User: How does an antibody grip a surface where greasy side chains lie among charged and polar ones? That is the problem posed by a largely beta-strand site on the bacterial UPF0235 protein HZ993_11205.

Target: MTPSRPRNATGDTFFAWDGDTLVVNILGKPAASKDAIGKPMGTQLKVSVTAAPKDGKATDHMVRFLAPLFGVAVADIEVVFGQESIHKQLRIKAPKKLPAVFSV

Starting antibody Fv: VH: QVQLQQSAAELARPGASVKMSCKASGYTFSFSKMHWVKQRPGQGLEWIGYIFASYDVAEYNQNFKDKTTLTADKSSSTAYMQLNSLTSEDSAVYYCARDRGRFRLDYWGQGTLVTVSA VL: DIVLTQSPASLAVSLGQRATISCRASESLIKKGKNYLNWFQQTPGQPPKLLIYGASKLASGVPARFSGSGSGTDFSLNIHPMEEDDTAMYFCQQGVKSPVTFGGGTKLEIK

This is the structural model for those sequences.
Amino acid sequence: MTPSRPRNATGDTFFAWDGDTLVVNILGKPAASKDAIGKPMGTQLKVSVTAAPKDGKATDHMVRFLAPLFGVAVADIEVVFGQESIHKQLRIKAPKKLPAVFSV
Amino acid sequence: QVQLQQSAAELARPGASVKMSCKASGYTFSFSKMHWVKQRPGQGLEWIGYIFASYDVAEYNQNFKDKTTLTADKSSSTAYMQLNSLTSEDSAVYYCARDRGRFRLDYWGQGTLVTVSA
Amino acid sequence: DIVLTQSPASLAVSLGQRATISCRASESLIKKGKNYLNWFQQTPGQPPKLLIYGASKLASGVPARFSGSGSGTDFSLNIHPMEEDDTAMYFCQQGVKSPVTFGGGTKLEIK
């Protein structure tokens, strides 16, 4: 079988801006002891939530946890992929605040 | 502003291979899937597959799995598609298109014409 | 694979009048309460341009005379009023199930 998964030369960043929209690669940690934004892990930002990994419900919980931290409504956060996966990408429209990990 | 600049038209013989490029600018290349779409003269659009550089993932339409290879170079913000074992059925315009998410193809390259003739 | 059937294949409409193009899917395009049906315009010699996403939402920079409607398996693109620049091929596209598929296209012309 030939792999169809080319390797990228670098993977240093976990976020990018698309206009005023923040695009974030997330490594989800469900069933954690608390909701928290963790450290960058390569090209992904670790985010822990207390919700169990069940039918995308941990992702819904994560979005609710993150919204106030970025000063946006839940509706301003789009799950681009990974609703039912620990590997996710979120689009956060016009964030009014940024957690300290985004200070670059 | 988002731009997708594709490589020049290709003339090829049956049985040969060609590799075309799609250079992205105006956004973070690796954070969006790059799709490839075939359009034969007088025919509709046919989805080939995509590459998602952030996760080193490609997905193929089964009809193209043995025909095509999708790769990307993050350092040059360029996606590539190689067509193998060319036949006259491969003569078409090939487009790259950026996926804004959930298969919303919001920006397209200008297309690369491939002509296969004996 | 999901088959998208467009009708009519060709349509001529007078300036200022309404053009309506239909797209029928072989299975539902709803996933988690959202329709995954998009519409594209393609003028000769140009790549496709996204007009409508999610069945009814206008893409950035698209004039309000374009509108989309429908749900599940039956969708329509409306253009009102018809303008000269609207002469093009129009394609519907689904993104609910791999492989991504497109309708066969509708050629729209000024009468």

Model: It has to cover nonpolar surface without stranding buried polar groups. All structures and effects here come from comparing computed predictions, with nothing measured. Numbering is sequential along each chain, not by an antibody scheme. Binder residues are marked heavy or light, and unmarked ones are the target's.

User: Heavy F52, in CDR-H2, rests against F81. Does heavy F52E do anything to binding?

Model: Yes, it is predicted to weaken it, and the model finds no reliable placement for the antibody. A charged carboxylate is probably a poor partner for that aromatic ring.

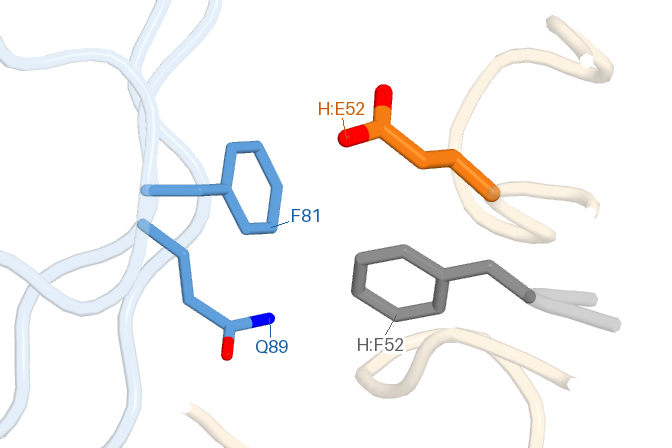
Heavy F52E near F81 and Q89, with the old side chain gray, the new one orange and target residues blue. The close-ups each come from a single predicted structure, whose polar contacts are dashed; the text follows the consensus of the predictions, so the two can differ.

User: Heavy A58, in the same loop, makes no lasting contact. Is heavy A58M expected to increase affinity?

Model: No, little change is expected. Methionine finds no steady partner either, so alanine stays.

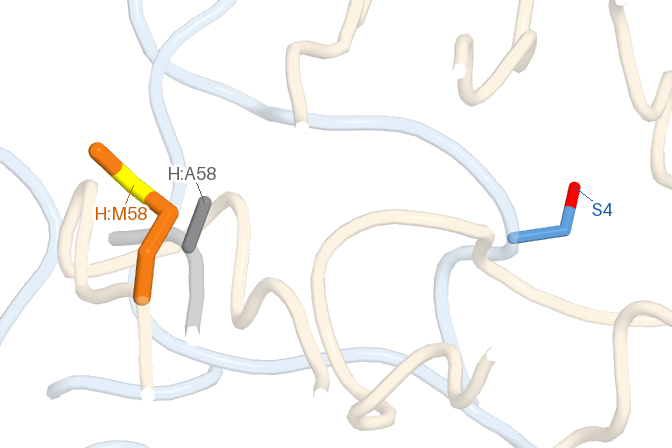
Heavy A58M, with S4 of the target.

User: Heavy A53 has no stable contact, while heavy R100, in CDR-H3, lies against the like-charged R91. If the working design acquires heavy A53N and heavy R100D, which way does binding move?

Model: Downward, the prediction says, and the docking becomes uncertain. Reversing the charge sounds attractive, but the site also holds the acidic D18 and E78. Either mutation could be responsible.

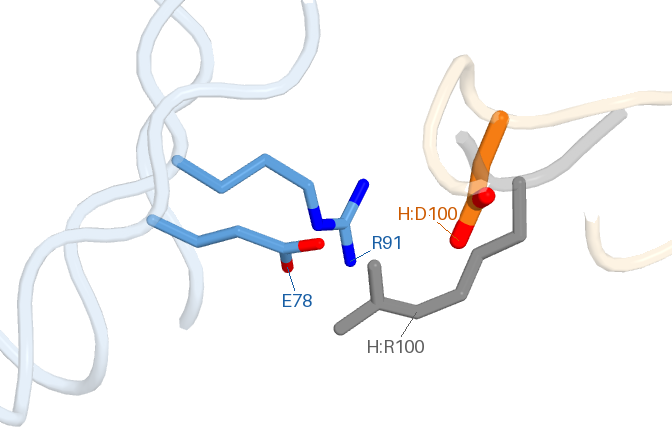
Heavy R100D near E78 and R91, with the variant laid onto the earlier design's pose.

User: Heavy F31, in CDR-H1, nestles among T13, F14, F15, A16, V23 and N25, with a backbone hydrogen bond to Q89. Does heavy F31Y affect binding?

Model: Yes, predicted binding weakens, with no dependable pose. The pocket may accommodate a plain ring better than one bearing a hydroxyl.

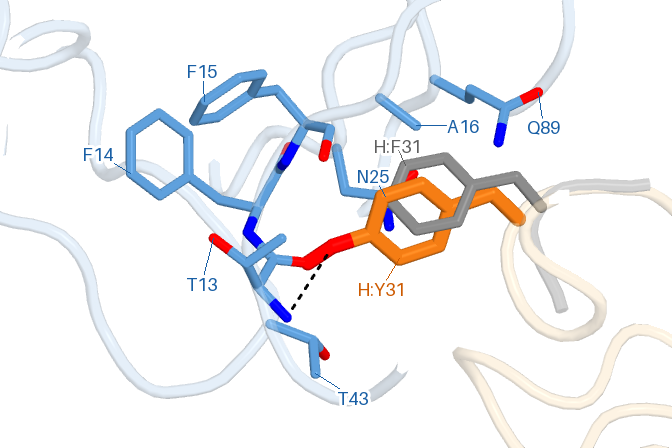
Heavy F31Y among T13, F14, F15, A16, N25 and Q89.

User: The next round combines heavy F31Y, heavy F52Y, heavy R98K and heavy R100Y. Heavy R98 grazes D18, and the others contact the pocket, F81 and R91 as before. Should affinity rise?

Model: No, a decrease is expected, and the complex is again poorly defined. Heavy F31Y is unfavorable alone, so this says little about its companions.

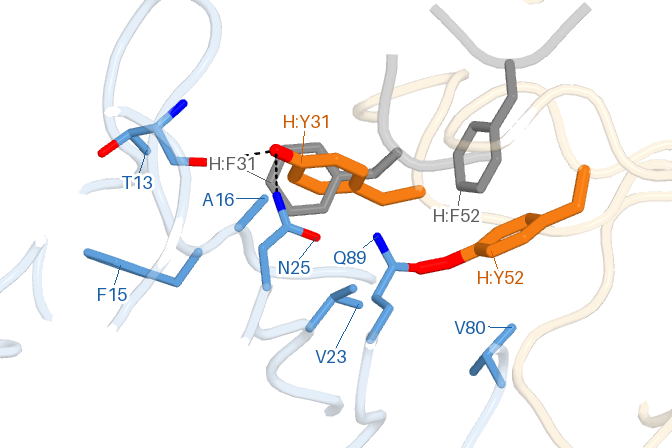
Heavy F31Y and heavy F52Y near F15, V23, N25 and V80.

User: Heavy R102 hydrogen-bonds to the V79 backbone. Suppose heavy R102S comes with heavy F52P, heavy A53H and heavy R98T, at positions already described. Where does binding go?

Model: Down, in the model, which cannot settle on an arrangement. Losing both the ring against F81 and the arginine's reach could matter, but the effects cannot be separated.

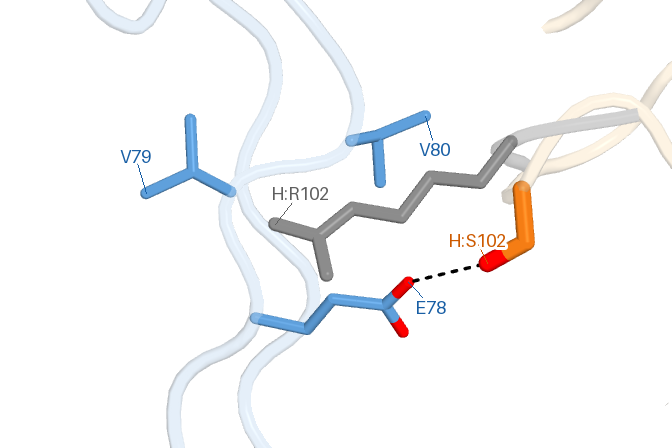
Heavy R102S beside E78, V79 and V80.

User: Heavy V57 has no steady partner, and light K32, in CDR-L1, just brushes Q83. Do heavy V57I and light K32R change binding?

Model: Yes, they are predicted to strengthen it, and both enter the working design. Light R32 forms a salt bridge with D60, hydrogen-bonds to the backbone of the target's D55 and lies against Q83. Heavy I57 makes no lasting contact here, so arginine's broad, hydrogen-bonding tip is the likelier cause, though it is not tested alone.

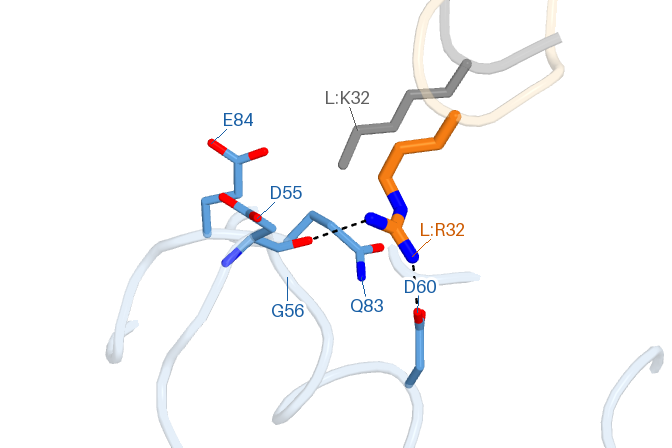
Light K32R near the target's D55, D60 and Q83.

User: Heavy Y55 now touches N25, Q44 and H87 and hydrogen-bonds to the K88 backbone. Light K31 has no regular contact. Are heavy Y55Q and light K31Y expected to raise affinity?

Model: Yes, an increase is expected, and both are kept. Heavy Q55 retains only the Q44 contact, while light Y31 leans on Q83 and hydrogen-bonds to it. Heavy R100 gains a salt bridge with D18, heavy R102 a backbone bond to E78, and light R32 trades Q83 for V63, although heavy R104 loses a salt bridge with E78. The benefit may come from this wider resettling.

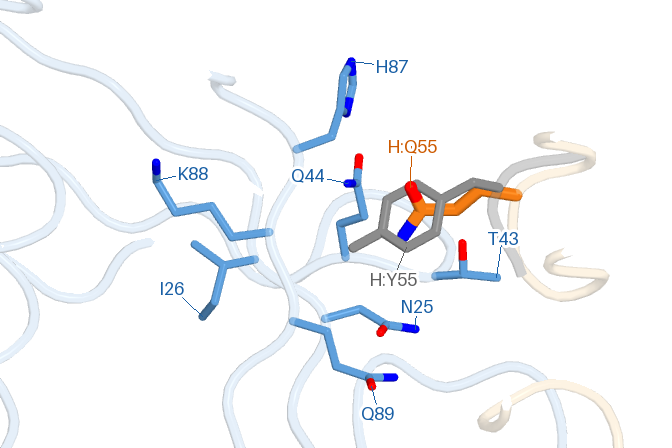
Heavy Y55Q near N25, Q44, H87 and K88.

User: Heavy D99, in CDR-H3, makes no steady contact. With heavy D99Q, which way would binding move?

Model: Upward, according to the prediction, so it is carried forward. Glutamine only skims V80, which hardly explains the gain. Removing a negative charge from a loop facing D18 and E78 may help.

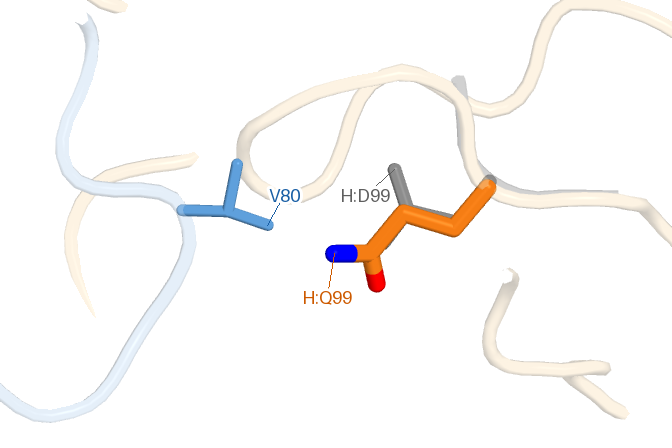
Heavy D99Q beside V80.

User: Heavy K33, in CDR-H1, lies against F81. Does heavy K33R do anything?

Model: Not really, it is predicted to be neutral, and lysine stays. Arginine touches the same ring, apparently to no advantage.

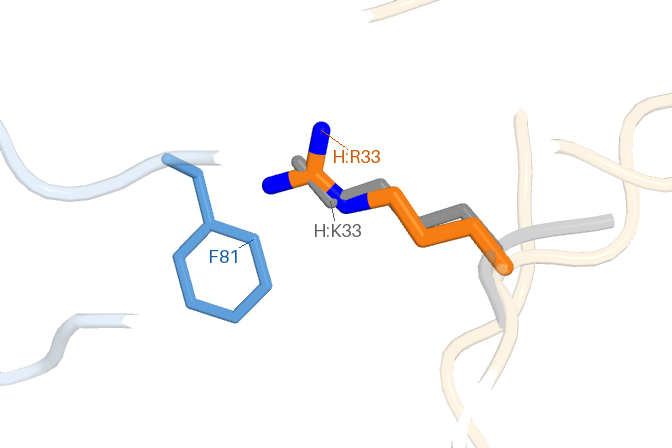
Heavy K33R beside F81.

User: Heavy F31 still fills its pocket, and heavy G101, in CDR-H3, lightly contacts E78, V80 and R91. Should heavy F31N with heavy G101D increase affinity?

Model: No, a large decrease is expected, with no trustworthy pose. The pair plausibly empties the pocket while putting an acid near E78.

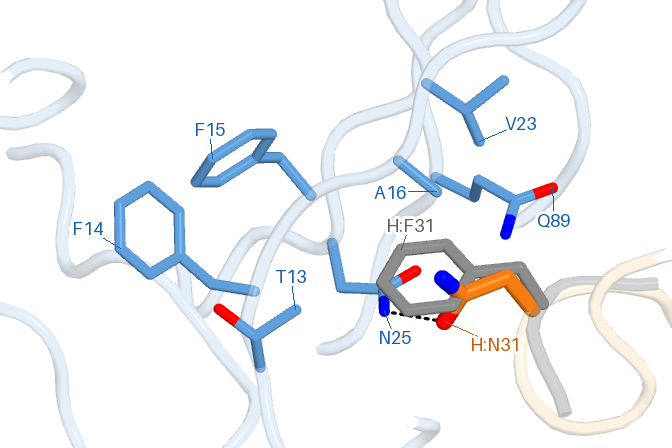
Heavy F31N among T13, F14, F15, A16, V23 and N25.

User: And if heavy F31N alone replaces that pocket ring, where does binding go?

Model: Downward in the prediction, though less steeply, which suggests heavy G101D adds harm of its own. Asparagine keeps the backbone bond to Q89 and hydrogen-bonds to N25, and heavy K74 gains a salt bridge with D12. These apparently cannot replace the ring's packing and the lost contact between heavy T28 and A16.

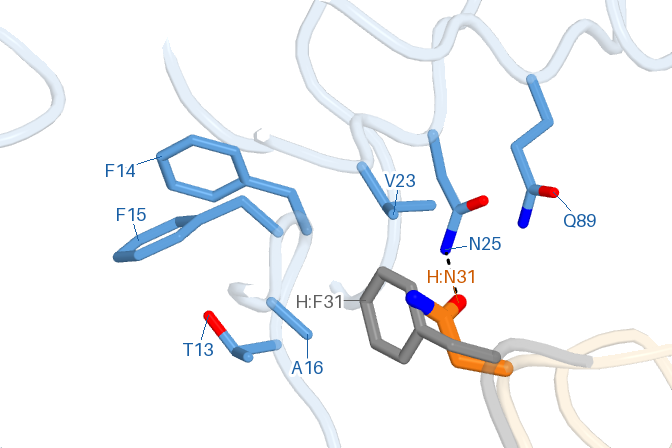
Heavy F31N with F15, V23, N25 and Q89.

User: Light K34, in CDR-L1, hydrogen-bonds to the A75 backbone, and heavy G101 sits close to E78 and V80. Do heavy G101N and light K34L alter binding?

Model: Yes, predicted binding weakens greatly. The asparagine bonds to E78 and touches V80, but leucine loses the A75 link. Heavy R102 gives up its bonds to E78 and V80, and heavy R100 swaps D18 for E78. A side chain in place of glycine may displace the loop, though the lost lysine could matter as much.

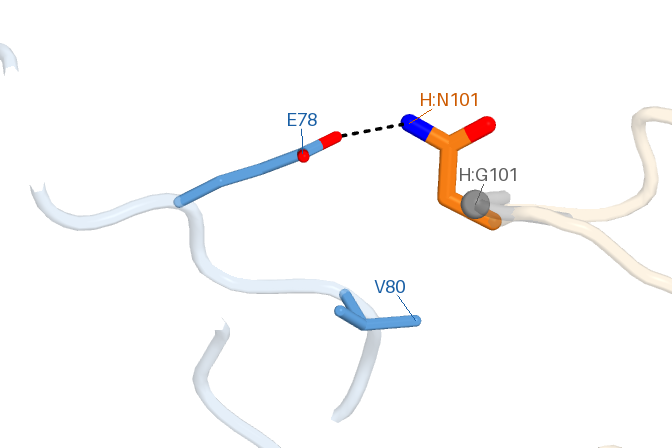
Heavy G101N near E78 and V80, with the old binder laid onto the new pose.

User: Heavy T28 touches A16, heavy F52 meets F81, heavy Q55 grazes Q44 and H87, and light Y31 bonds to Q83. Is affinity expected to rise with heavy T28N, heavy F52L, heavy Q55F and light Y31K?

Model: No, it is expected to fall. Heavy N28 and heavy L52 keep their partners, heavy F55 spreads across N25, Q44, F81 and H87, and heavy R102 trades its V80 bond for a salt bridge with E78. But light K31 loses Q83, and light R32 leaves V63 and V79. The loosened light-chain grip may outweigh the added packing.

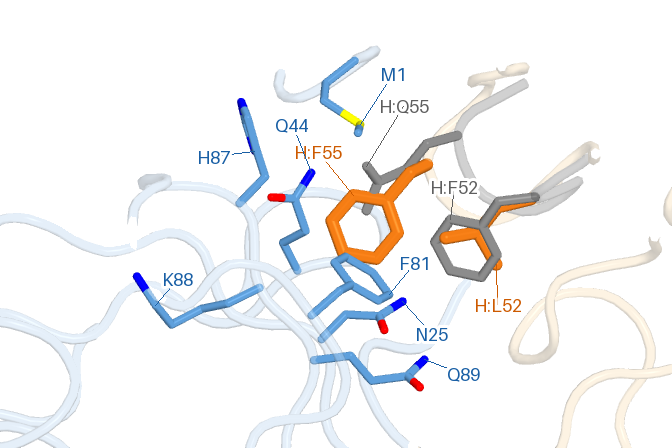
Heavy Q55F and heavy F52L near N25, Q44, F81 and H87.

User: Light Y36 hydrogen-bonds to E78, and heavy R102 bonds to E78 and V80 through backbone atoms. Where would binding go with light Y36V and heavy R102H, plus heavy F31Y in the pocket and heavy Q55M beside Q44?

Model: Far downward, by prediction. Histidine preserves those bonds, and methionine touches N25, Q44 and F81. Heavy Y31 bonds to the backbone of T13, F14 and F15 but loses V23. Valine cannot reach E78, while light Y31 and light K34 also lose their hydrogen bonds. Both the altered pocket fit and the light-chain losses probably contribute.

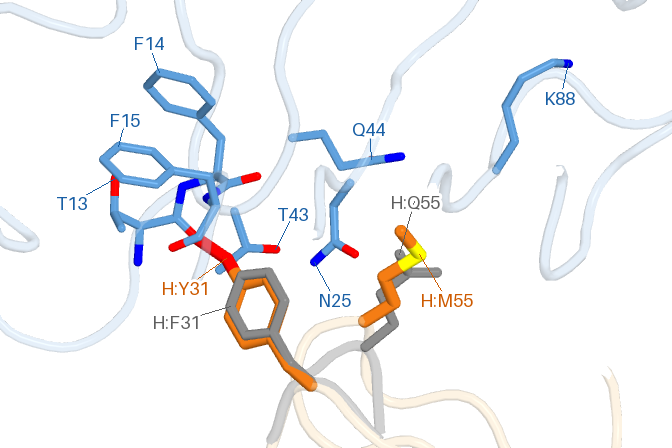
Heavy F31Y and heavy Q55M near T13, F14, F15, N25 and Q44.

User: Heavy T28 rests on A16, and heavy R104, in CDR-H3, sits near the like-charged R91. Do heavy T28G and heavy R104Y affect binding?

Model: Yes, a large weakening is predicted. Neither replacement holds a target contact. Losing the touch on A16 seems too little to explain this, so loop shape or overall charge may be involved.

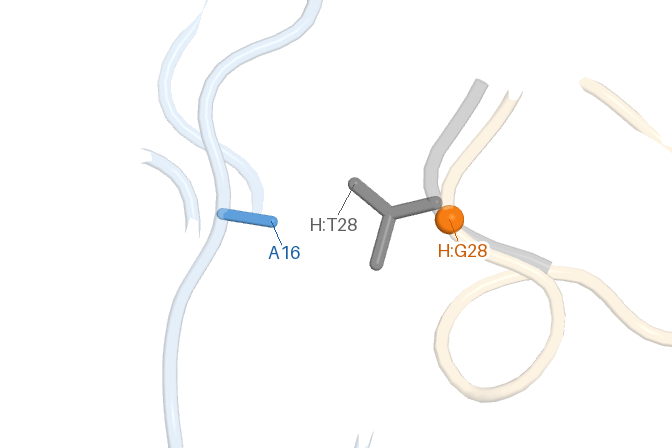
Heavy T28G beside A16.

User: Heavy T28 meets A16, heavy K33 meets F81, heavy A53 has no steady contact, and heavy S54 hydrogen-bonds to N25. Should heavy T28N, heavy K33F, heavy A53I and heavy S54A increase affinity?

Model: Yes, an increase is expected, and all are kept. Heavy F33 covers V80 and F81, heavy Y50 joins it on F81, heavy F52 reaches N25, and heavy Q55 bonds to T43. Heavy N28 and heavy A54 make only glancing contacts, and heavy I53 no lasting one. A fuller aromatic cluster is a plausible cause, though no mutation is isolated.

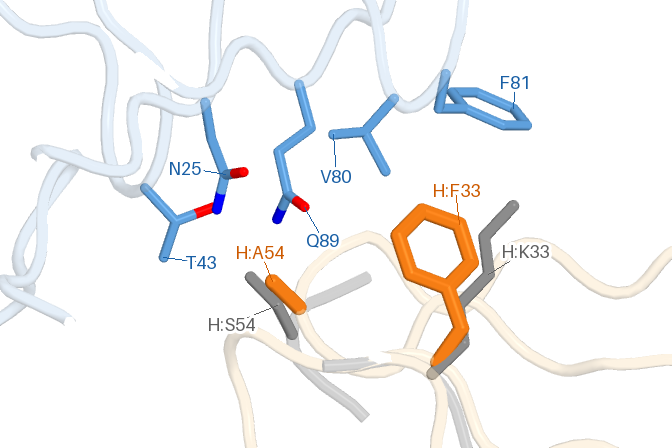
Heavy K33F and heavy S54A near N25, T43, V80 and F81.

User: Which design comes out best overall?

Model: That one, with a confidently modelled interface and far better predicted binding than the start. It carries heavy T28N, K33F, A53I, S54A, Y55Q, V57I and D99Q on one chain, and light K31Y and K32R on the other.

Final sequence: VH: QVQLQQSAAELARPGASVKMSCKASGYNFSFSFMHWVKQRPGQGLEWIGYIFIAQDIAEYNQNFKDKTTLTADKSSSTAYMQLNSLTSEDSAVYYCARQRGRFRLDYWGQGTLVTVSA VL: DIVLTQSPASLAVSLGQRATISCRASESLIYRGKNYLNWFQQTPGQPPKLLIYGASKLASGVPARFSGSGSGTDFSLNIHPMEEDDTAMYFCQQGVKSPVTFGGGTKLEIK

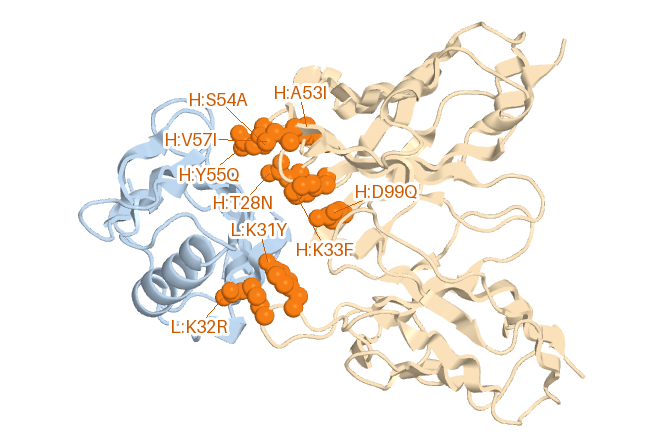
The whole final complex, with the target pale blue, the binder pale orange and side chains that differ from the start as orange spheres.

User: So what does this target want from a binder?

Model: The predictions favor phenylalanine at heavy 31, filling the pocket by F15 and V23, and nonpolar cover for F81 from heavy F33, heavy Y50, heavy F52 and heavy I57. Nearby, heavy Q55 supplies a hydrogen bond to T43.

They also favor a positive CDR-H3, with heavy R100 pairing with D18, heavy R102 bonding along E78 to V80, neutral heavy Q99 and compact heavy G101. The light chain supplies long hydrogen-bond donors: light Y31 for Q83, light R32 for D60, light K34 for the A75 backbone and light Y36 for E78.

They disfavor tyrosine or asparagine at heavy 31 and glutamate at heavy 52. Acids in CDR-H3, replacing its arginines and removing the light-chain donors also look risky, though that evidence comes mostly from combined mutations.